The target is a DUF1330 domain-containing protein from Polyangia, and the sequence shown may be just one domain of it. The binding site is mostly helical. One stretch runs from R24 to S35 and the other from Q78 to L86, together offering a largely nonpolar surface bordered by polar and charged side chains.

Target sequence: MGAEGRQHVLLVGLQVTDEASYARYRAGMMPILLSHGGAFGHDFVVARVLKGDERINRVFTLLFPDRAARERFFADPQYRAVRAELFEPAVAATFILGELEATAG

The starting design is a 75-residue minibinder: MSSSLSSSEREILQNISRKAAKKLKEMVRELKEKGNYSEEEKREKYEKIRQYLEYIIEYGDEEDVEEVLEFLAEN

Here is the predicted structure of the unmutated complex.
């Protein structure tokens, strides 16, 4: 019954328009993410959109121990400051934001 | 005007560095005090420590960086 060992997975798809500001956002959010038990799973620059919104250029997953950890991370005042200063100017839109469920194998 | 970071952005990133340093120290002490981690657990902890250290070196002020490096040399 490994509910505590289960990873809660968030899928994110973005349109990044300021690479420098986004890189600083990634740097600043990483220690905060780690402090809540989070991590990046897969992390991709989109080479080409075959179907869907062509503006999506970054797709990644964030892994958390549980939904509560995810909620604490996004509510963290330091994260919110980093998001306001560095993410908001760098990202024109969030096109994908969803919880993923792991499958066997 | 070649500044790519505002003073508010720099302050935010430096404050995160101080908390990252605290977390780094906690993890190093845990590894030292609990000597029975599996190889996978050790590898995971070392990877997190590395990420904290890289962040601190890049964004921490001089005093914060010096403190962390001195701590690592002693532990």
């Amino acid at each position: 019954m490994g509910a505590e060992g289960r990873q809660h997975v968030l899928l994110v798809g973005l349109q990044v328009t300021d690479e420098a500001s986004y890189a600083r956002y990634r740097a600043g959010m990483m220690p905060i993410l780690l402090s809540h038990g989070g991590a990046f799973g897969h992390d991709f620059v989109v080479a080409r959109v075959l179907k869907g919104d062509e503006r999506i250029n970054r797709v990644f997953t964030l892994l958390f121990p549980d939904r509560a950890a995810r909620e604490r991370f996004f509510a963290d005042p330091q994260y919110r400051a980093v998001r306001a200063e560095l993410f908001e100017p760098a990202v024109a839109a969030t096109f994908i934001l969803g919880e993923l469920e792991a499958t066997a194998g | 005007m070649s500044s790519s970071l505002s003073s508010s952005e720099r302050e935010i990133l430096q404050n995160i560095s101080r908390k990252a340093a605290k977390k780094l120290k906690e993890m190093v002490r845990e590894l030292k005090e609990k000597g029975n981690y599996s190889e996978e657990e050790k590898r995971e902890k070392y990877e997190k420590i590395r990420q904290y250290l890289e962040y601190i070196i890049e964004y921490g002020d001089e005093e914060d960086v010096e403190e962390v490096l001195e701590f690592l040399a002693e532990n």

The binder's first helix lays I12 and I16 against the site, while its second contributes Q51, Y52, Y55 and Y59. Each trial alters the working design, meaning the best one so far, and is compared with it. None of these binders has been made or assayed, so all structures and effects on binding are predictions.

## Trial 1: Q51F

With Q51F, computed binding goes down. The original glutamine, on the binder's second helix, rests against target L34. Phenylalanine might seem a natural partner for a leucine, but this variant cannot be placed on the target with confidence, so no new contacts are available to explain the loss. Q51 stays.

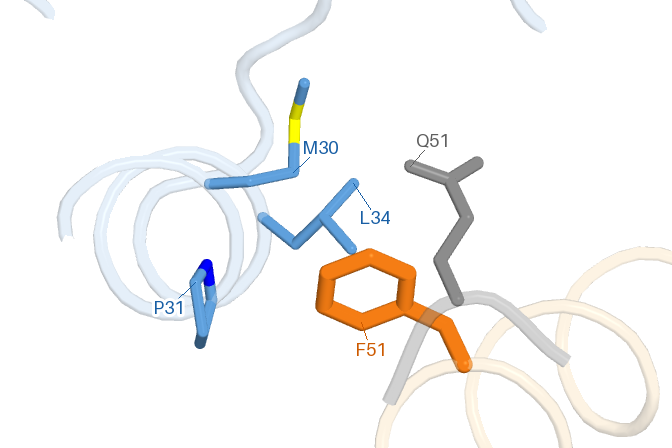
Q51F beside target M30, P31 and L34, with the old side chain in gray, the new one in orange and the target's residues in blue. Only one of the repeated predictions is pictured each time, with dashes for its possible hydrogen bonds; the discussion ignores those that don't recur across predictions.

## Trial 2: S8K and Y55F

Predicted affinity rises with S8K and Y55F. On the first helix, S8 hydrogen-bonds to target E85, whereas the longer, positive lysine lies against that glutamate and forms a salt bridge. On the second helix, F55 keeps the tyrosine's contacts with target A27, G28 and P31, shedding a hydroxyl that this nonpolar patch may not need. Binder I16 also picks up target Q78. Either change could be responsible for the gain, and both enter the working design.

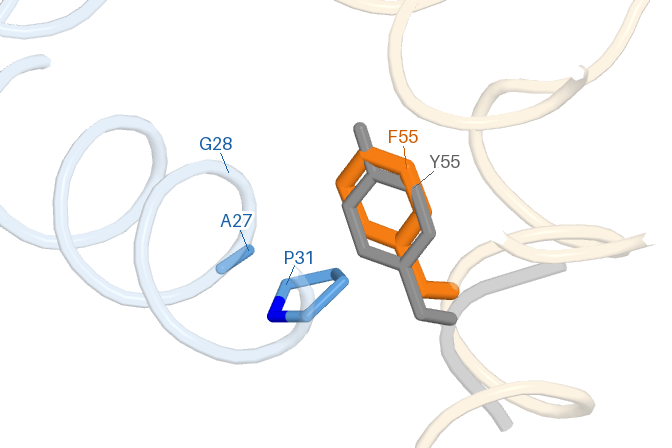
Y55F with target A27, G28 and P31.

## Trial 3: K48Q and Y59Q

K48Q and Y59Q make the modelled interface deteriorate sharply. Both lie on the second helix, where K48 has no consistent contact with the target and Y59 covers target A27. The variant yields no reliable bound structure. Losing the aromatic cover is the likelier cause, though the two changes are not separated. Neither is kept.

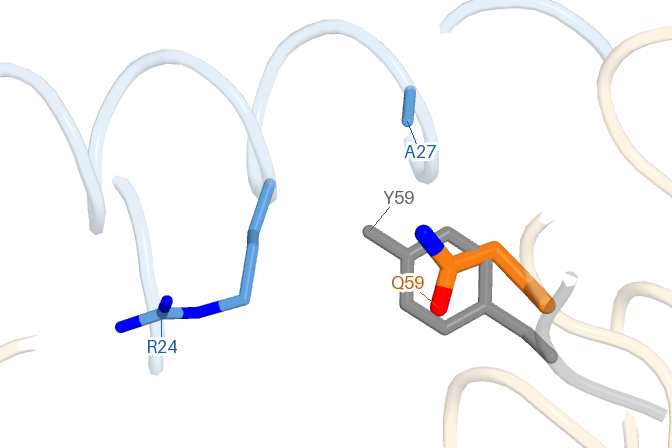
Y59Q near target R24 and A27.

## Trial 4: S3G and K19H

When S3G is combined with K19H, predicted affinity falls. S3, in the binder's N-terminal loop, grazes target A20 and R24, and glycine grazes only R24. On the first helix, H19 sits against target Q78 just as the lysine does. Such similar contacts leave the decline unexplained, and the pair is dropped.

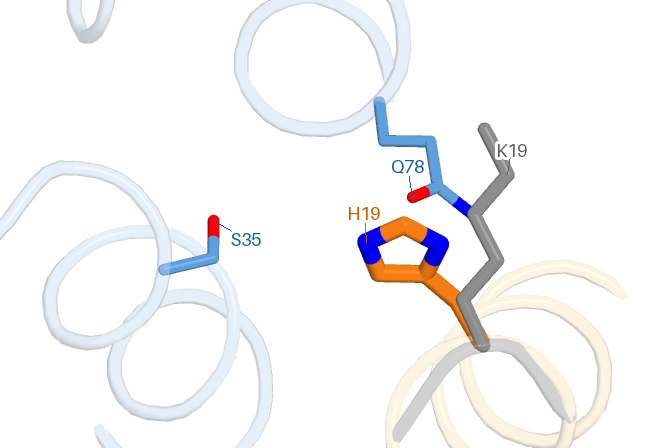
K19H alongside target S35 and Q78.

## Trial 5: E9Q and I12L

The modelled interface improves with E9Q and I12L, both on the first helix. E9 holds a negative charge close to target E85. Glutamine removes that like-charge pairing, hydrogen-bonds to the E85 backbone and still rests on target L86. L12 covers the same target residues as the isoleucine: A81, V82 and E85.

Elsewhere, binder Y52 gains a hydrogen bond to the backbone of target S35, while binder L13 loses its packing on L86. Relief of repulsion is a plausible explanation, but a better fit of leucine could also contribute. Both changes are carried forward.

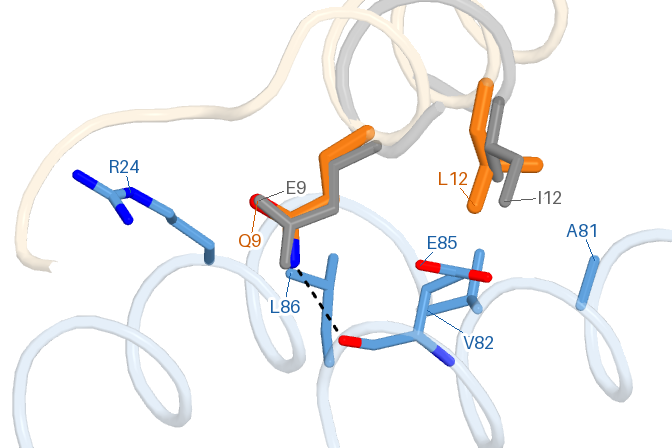
I12L and E9Q with target R24, A81, V82, E85 and L86.

## Trial 6: L13Y and F55L

Computed binding goes down steeply with L13Y and F55L. L13, on the first helix, only brushes target R24, G28 and L86, while F55 lies across target A27, G28 and P31. The pair adds a hydroxyl-bearing ring at one position and removes a ring from the other. With no dependable model of the complex, the loss cannot be assigned to either, and both are discarded.

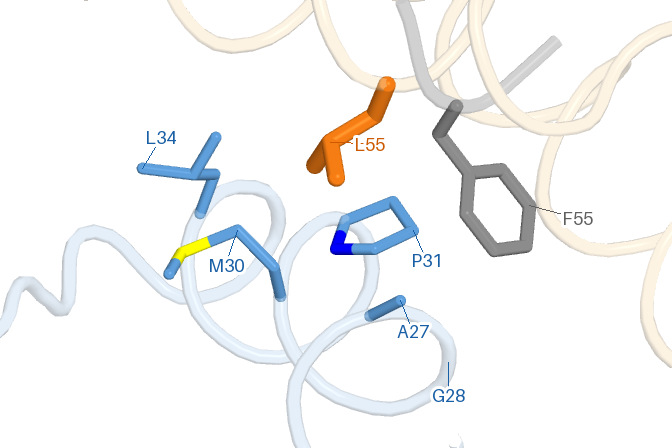
F55L among target A27, G28, M30, P31 and L34.

## Trial 7: Q51W and F55Q

Q51W together with F55Q brings a large fall in predicted affinity. Tryptophan extends the reach of position 51 from target L34 to M30 as well. Q55 retains target A27 and P31 but loses G28, a glycine whose lack of a side chain probably suits a flat ring.

The binder's other contacts shift too. Y52 loses hydrogen bonds to the backbone of target P31 and S35, I16 trades target I32 for G28, and L13 regains target L86. The extra contacts evidently do not offset the losses, and the working design stays as it is.

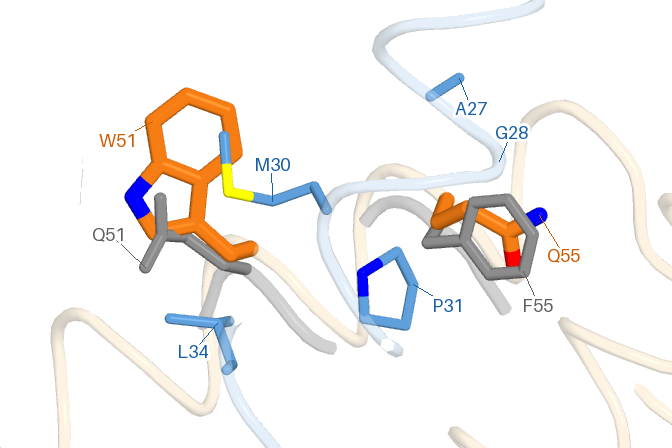
F55Q and Q51W facing target A27, G28, M30, P31 and L34.

## Trial 8: S4A

S4A leaves computed binding about level. In the working design this loop serine makes only glancing contact with target R24, and alanine does the same. The hydroxyl therefore seems to contribute little. The change is not adopted.

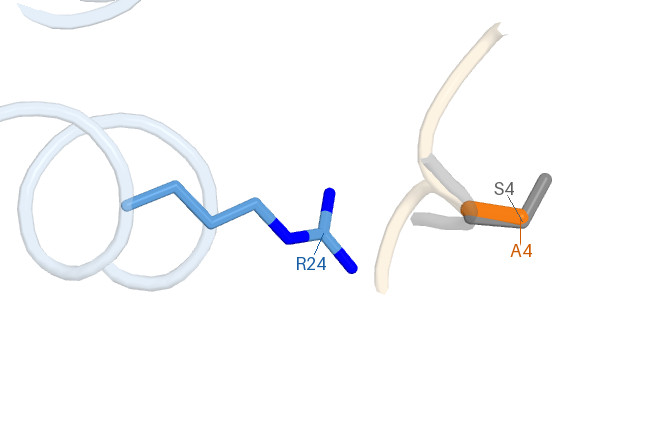
S4A next to target R24.

## Trial 9: K23M and F55L

With K23M and F55L, the modelled interface deteriorates. On the first helix, K23 just reaches target S35, whereas the nonpolar methionine settles against target P31, L34 and S35. L55, however, holds only target A27, giving up the ring's contacts with G28 and P31.

Binder Y52 again loses both backbone hydrogen bonds, and binder K48 replaces Q51 against target L34. Binder L13 and I16 gain target L86 and G28, respectively. The decline is milder than in trial 6, but the partner change differs, so methionine's own effect is uncertain. Neither change is retained.

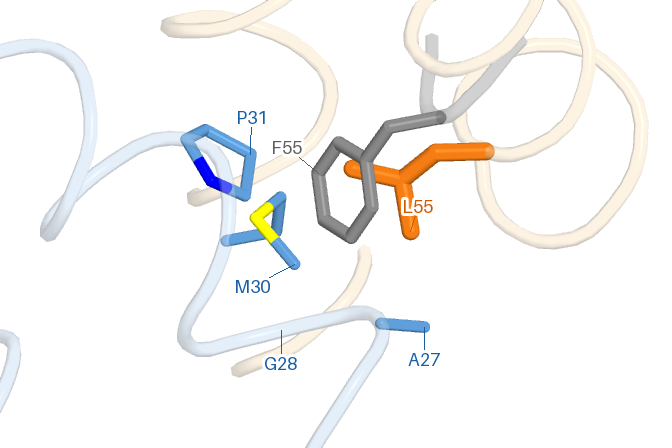
F55L with target A27, G28, M30 and P31.

## Trial 10: L13F

Predicted affinity rises substantially with L13F. Where leucine only skims target R24, G28 and L86, phenylalanine packs against G28 and L86, spanning the two helical stretches of the site. The larger ring probably fills nonpolar space that leucine leaves open.

The gain comes despite lost contacts: the backbone hydrogen bond from binder S3 to target R24, the bond from binder Q9 to the target E85 backbone, and the packing of binder L12 on E85. As the only change, L13F earns the credit and joins the working design. The tyrosine in trial 6 came with F55L, so it does not show whether a hydroxyl is tolerated here.

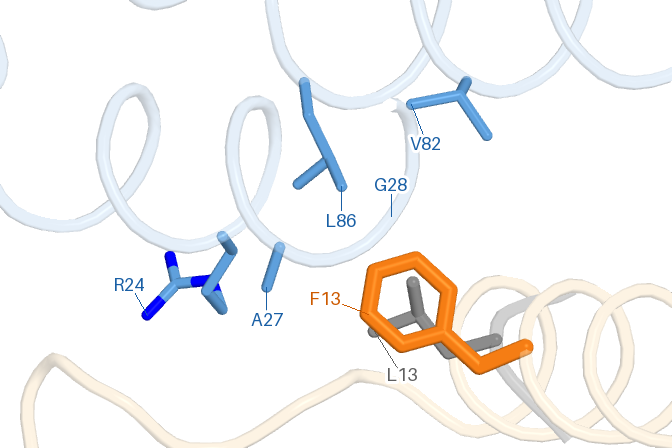
L13F amid target R24, A27, G28, V82 and L86.

## Trial 11: L12Y

L12Y sends computed binding down. Leucine sits on target A81 and V82, while tyrosine keeps A81 but exchanges V82 for E85. Binder Q9 gains a hydrogen bond to E85, which does not make up the difference. The ring may be too long or rigid to nestle against the valine, and L12 remains.

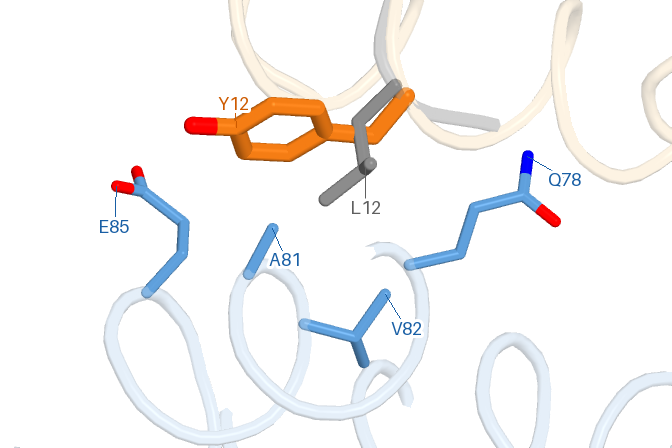
L12Y near target Q78, A81, V82 and E85.

## Trial 12: K48N and D61E

Predicted affinity is essentially unchanged by K48N and D61E. Unlike the lysine, N48 makes a light contact with target L34. Position 61 lies in a binder loop, and neither acid there engages the target consistently. Both changes appear peripheral, and neither is taken up.

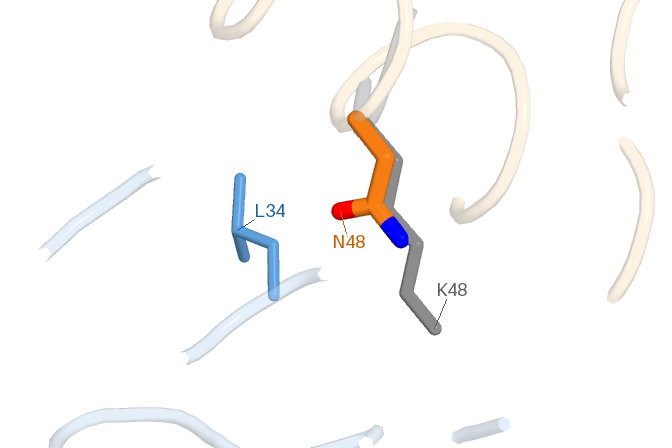
K48N beside target L34.

## Trial 13: S4G and K48N

The modelled interface holds roughly steady with S4G and K48N. Replacing the serine's faint contact, G4 forms a backbone hydrogen bond to target R24, and N48 again brushes target L34. Binder Q9 hydrogen-bonds to target E85, while binder E44 touches target M1 and forms a salt bridge with target R6. These additions bring no net benefit, perhaps because exposed polar groups are already well satisfied by water. The working design is unaltered.

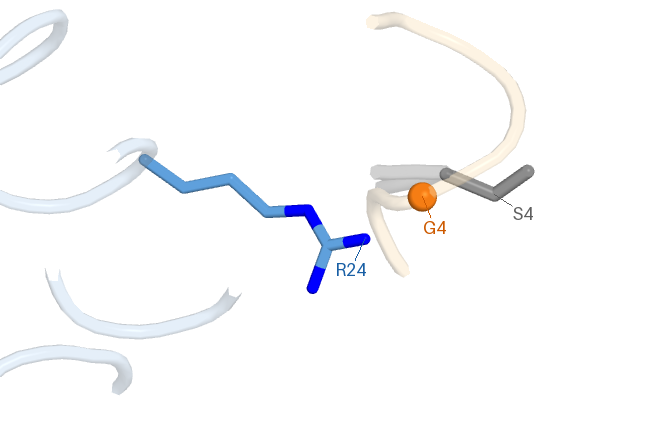
S4G with target R24.

## Trial 14: K48N

On its own, K48N moves computed binding very little. The asparagine once more grazes target L34, which the lysine does not steadily reach, and the salt bridge between binder E44 and target R6 reappears. This suggests that the partner changes in trials 12 and 13 are also close to neutral. K48 is kept.

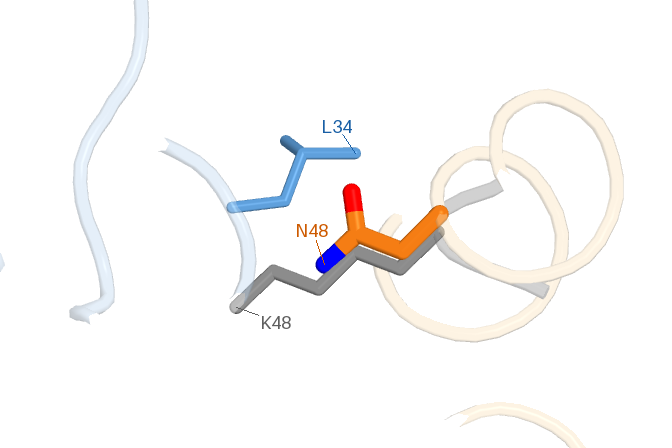
K48N and neighbouring target L34.

## Trial 15: I16N and F55L

Under I16N and F55L, predicted affinity falls a long way. I16 reaches from the first helix to target P31, I32 and Q78, and F55 covers target A27, G28 and P31. No trustworthy binding arrangement emerges for the variant. A polar asparagine and a smaller leucine would plausibly weaken the packing on both sides of P31, although their shares are unknown. Both are set aside.

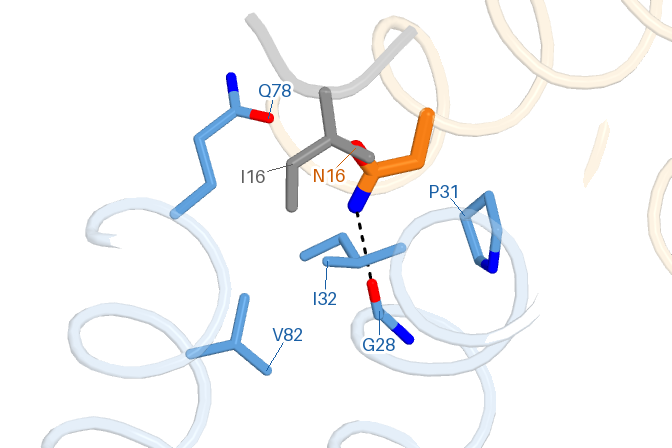
I16N among target G28, P31, I32, Q78 and V82.

## Trial 16: S4L and L12F

S4L and L12F cause the modelled interface to deteriorate markedly. L4 has no more hold on target R24 than the serine does. F12 behaves like the earlier tyrosine, keeping target A81 and swapping V82 for E85. The repeated pattern points to ring shape as a problem at position 12, though S4L may add to this larger loss. The pair is not carried forward.

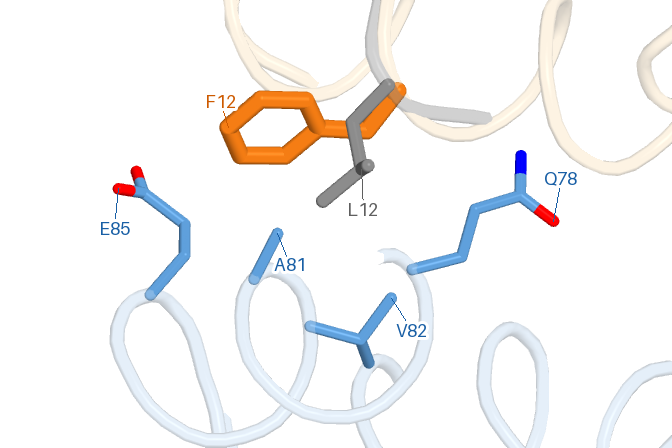
L12F with target Q78, A81, V82 and E85.

## Trial 17: E41D and Y59R

With E41D and Y59R, computed binding goes down heavily. Position 41, on the second helix, has no stable target contact with either acid. Y59 packs on target A27, but arginine hardly meets it and brings a positive charge into the vicinity of target R24.

Binder L12 shifts from target V82 to E85, Q9 hydrogen-bonds to E85, and F13 gains target R24. As in trial 3, loss of the tyrosine is the likelier cause, although it is not tested alone. Neither change is kept.

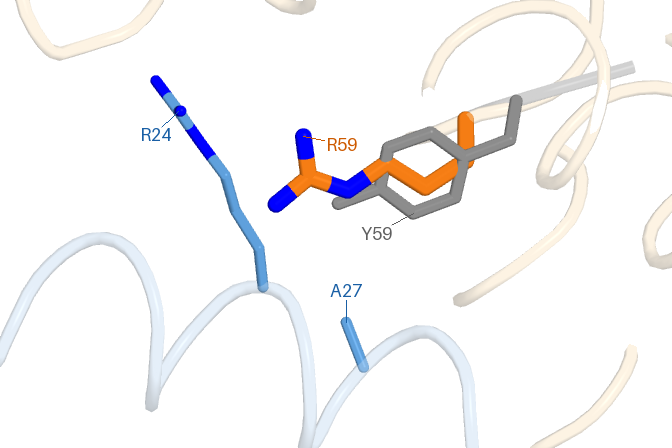
Y59R near target R24 and A27.

## What the target wants

The best design is the one from trial 10, carrying S8K, E9Q, I12L, L13F and Y55F. Its predicted affinity is far above that of the starting design, and its interface is modelled with confidence.

Final sequence: MSSSLSSKQRELFQNISRKAAKKLKEMVRELKEKGNYSEEEKREKYEKIRQYLEFIIEYGDEEDVEEVLEFLAEN

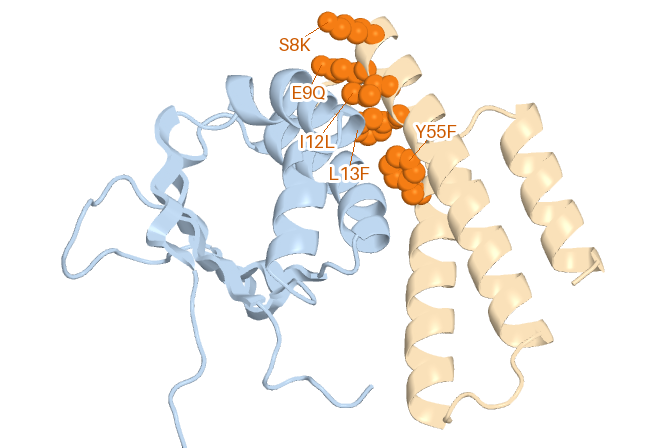
The whole final complex, with the target in pale blue, the binder in pale orange and the side chains that differ from the start as orange spheres.

The predictions favor aromatic rings over the small residues of the target. Binder F13, on target G28 and L86, has the clearest support. Binder F55 covers target A27, G28 and P31, and binder Y59 covers A27. Every variant that removes the ring at 55 or 59 fares worse, though always alongside another change.

Aliphatic side chains appear to suit binder positions 12 and 16, with leucine on target A81 and V82 and isoleucine on target P31, I32 and Q78. Binder Y52 packs on target P31 and L34 and bonds to the S35 backbone, though it is never varied. Near target E85, the predictions favor a positive residue at binder position 8 and a neutral amide at 9, each introduced as part of a pair.

They argue against rings at binder positions 12 and 51, and more tentatively against a polar residue at 16 or an acid beside target E85. Small residues at binder position 4, asparagine at 48 and glutamate at 61 make little difference. Additional polar contacts at the margins are expected to matter less than close nonpolar packing at the centre of the site.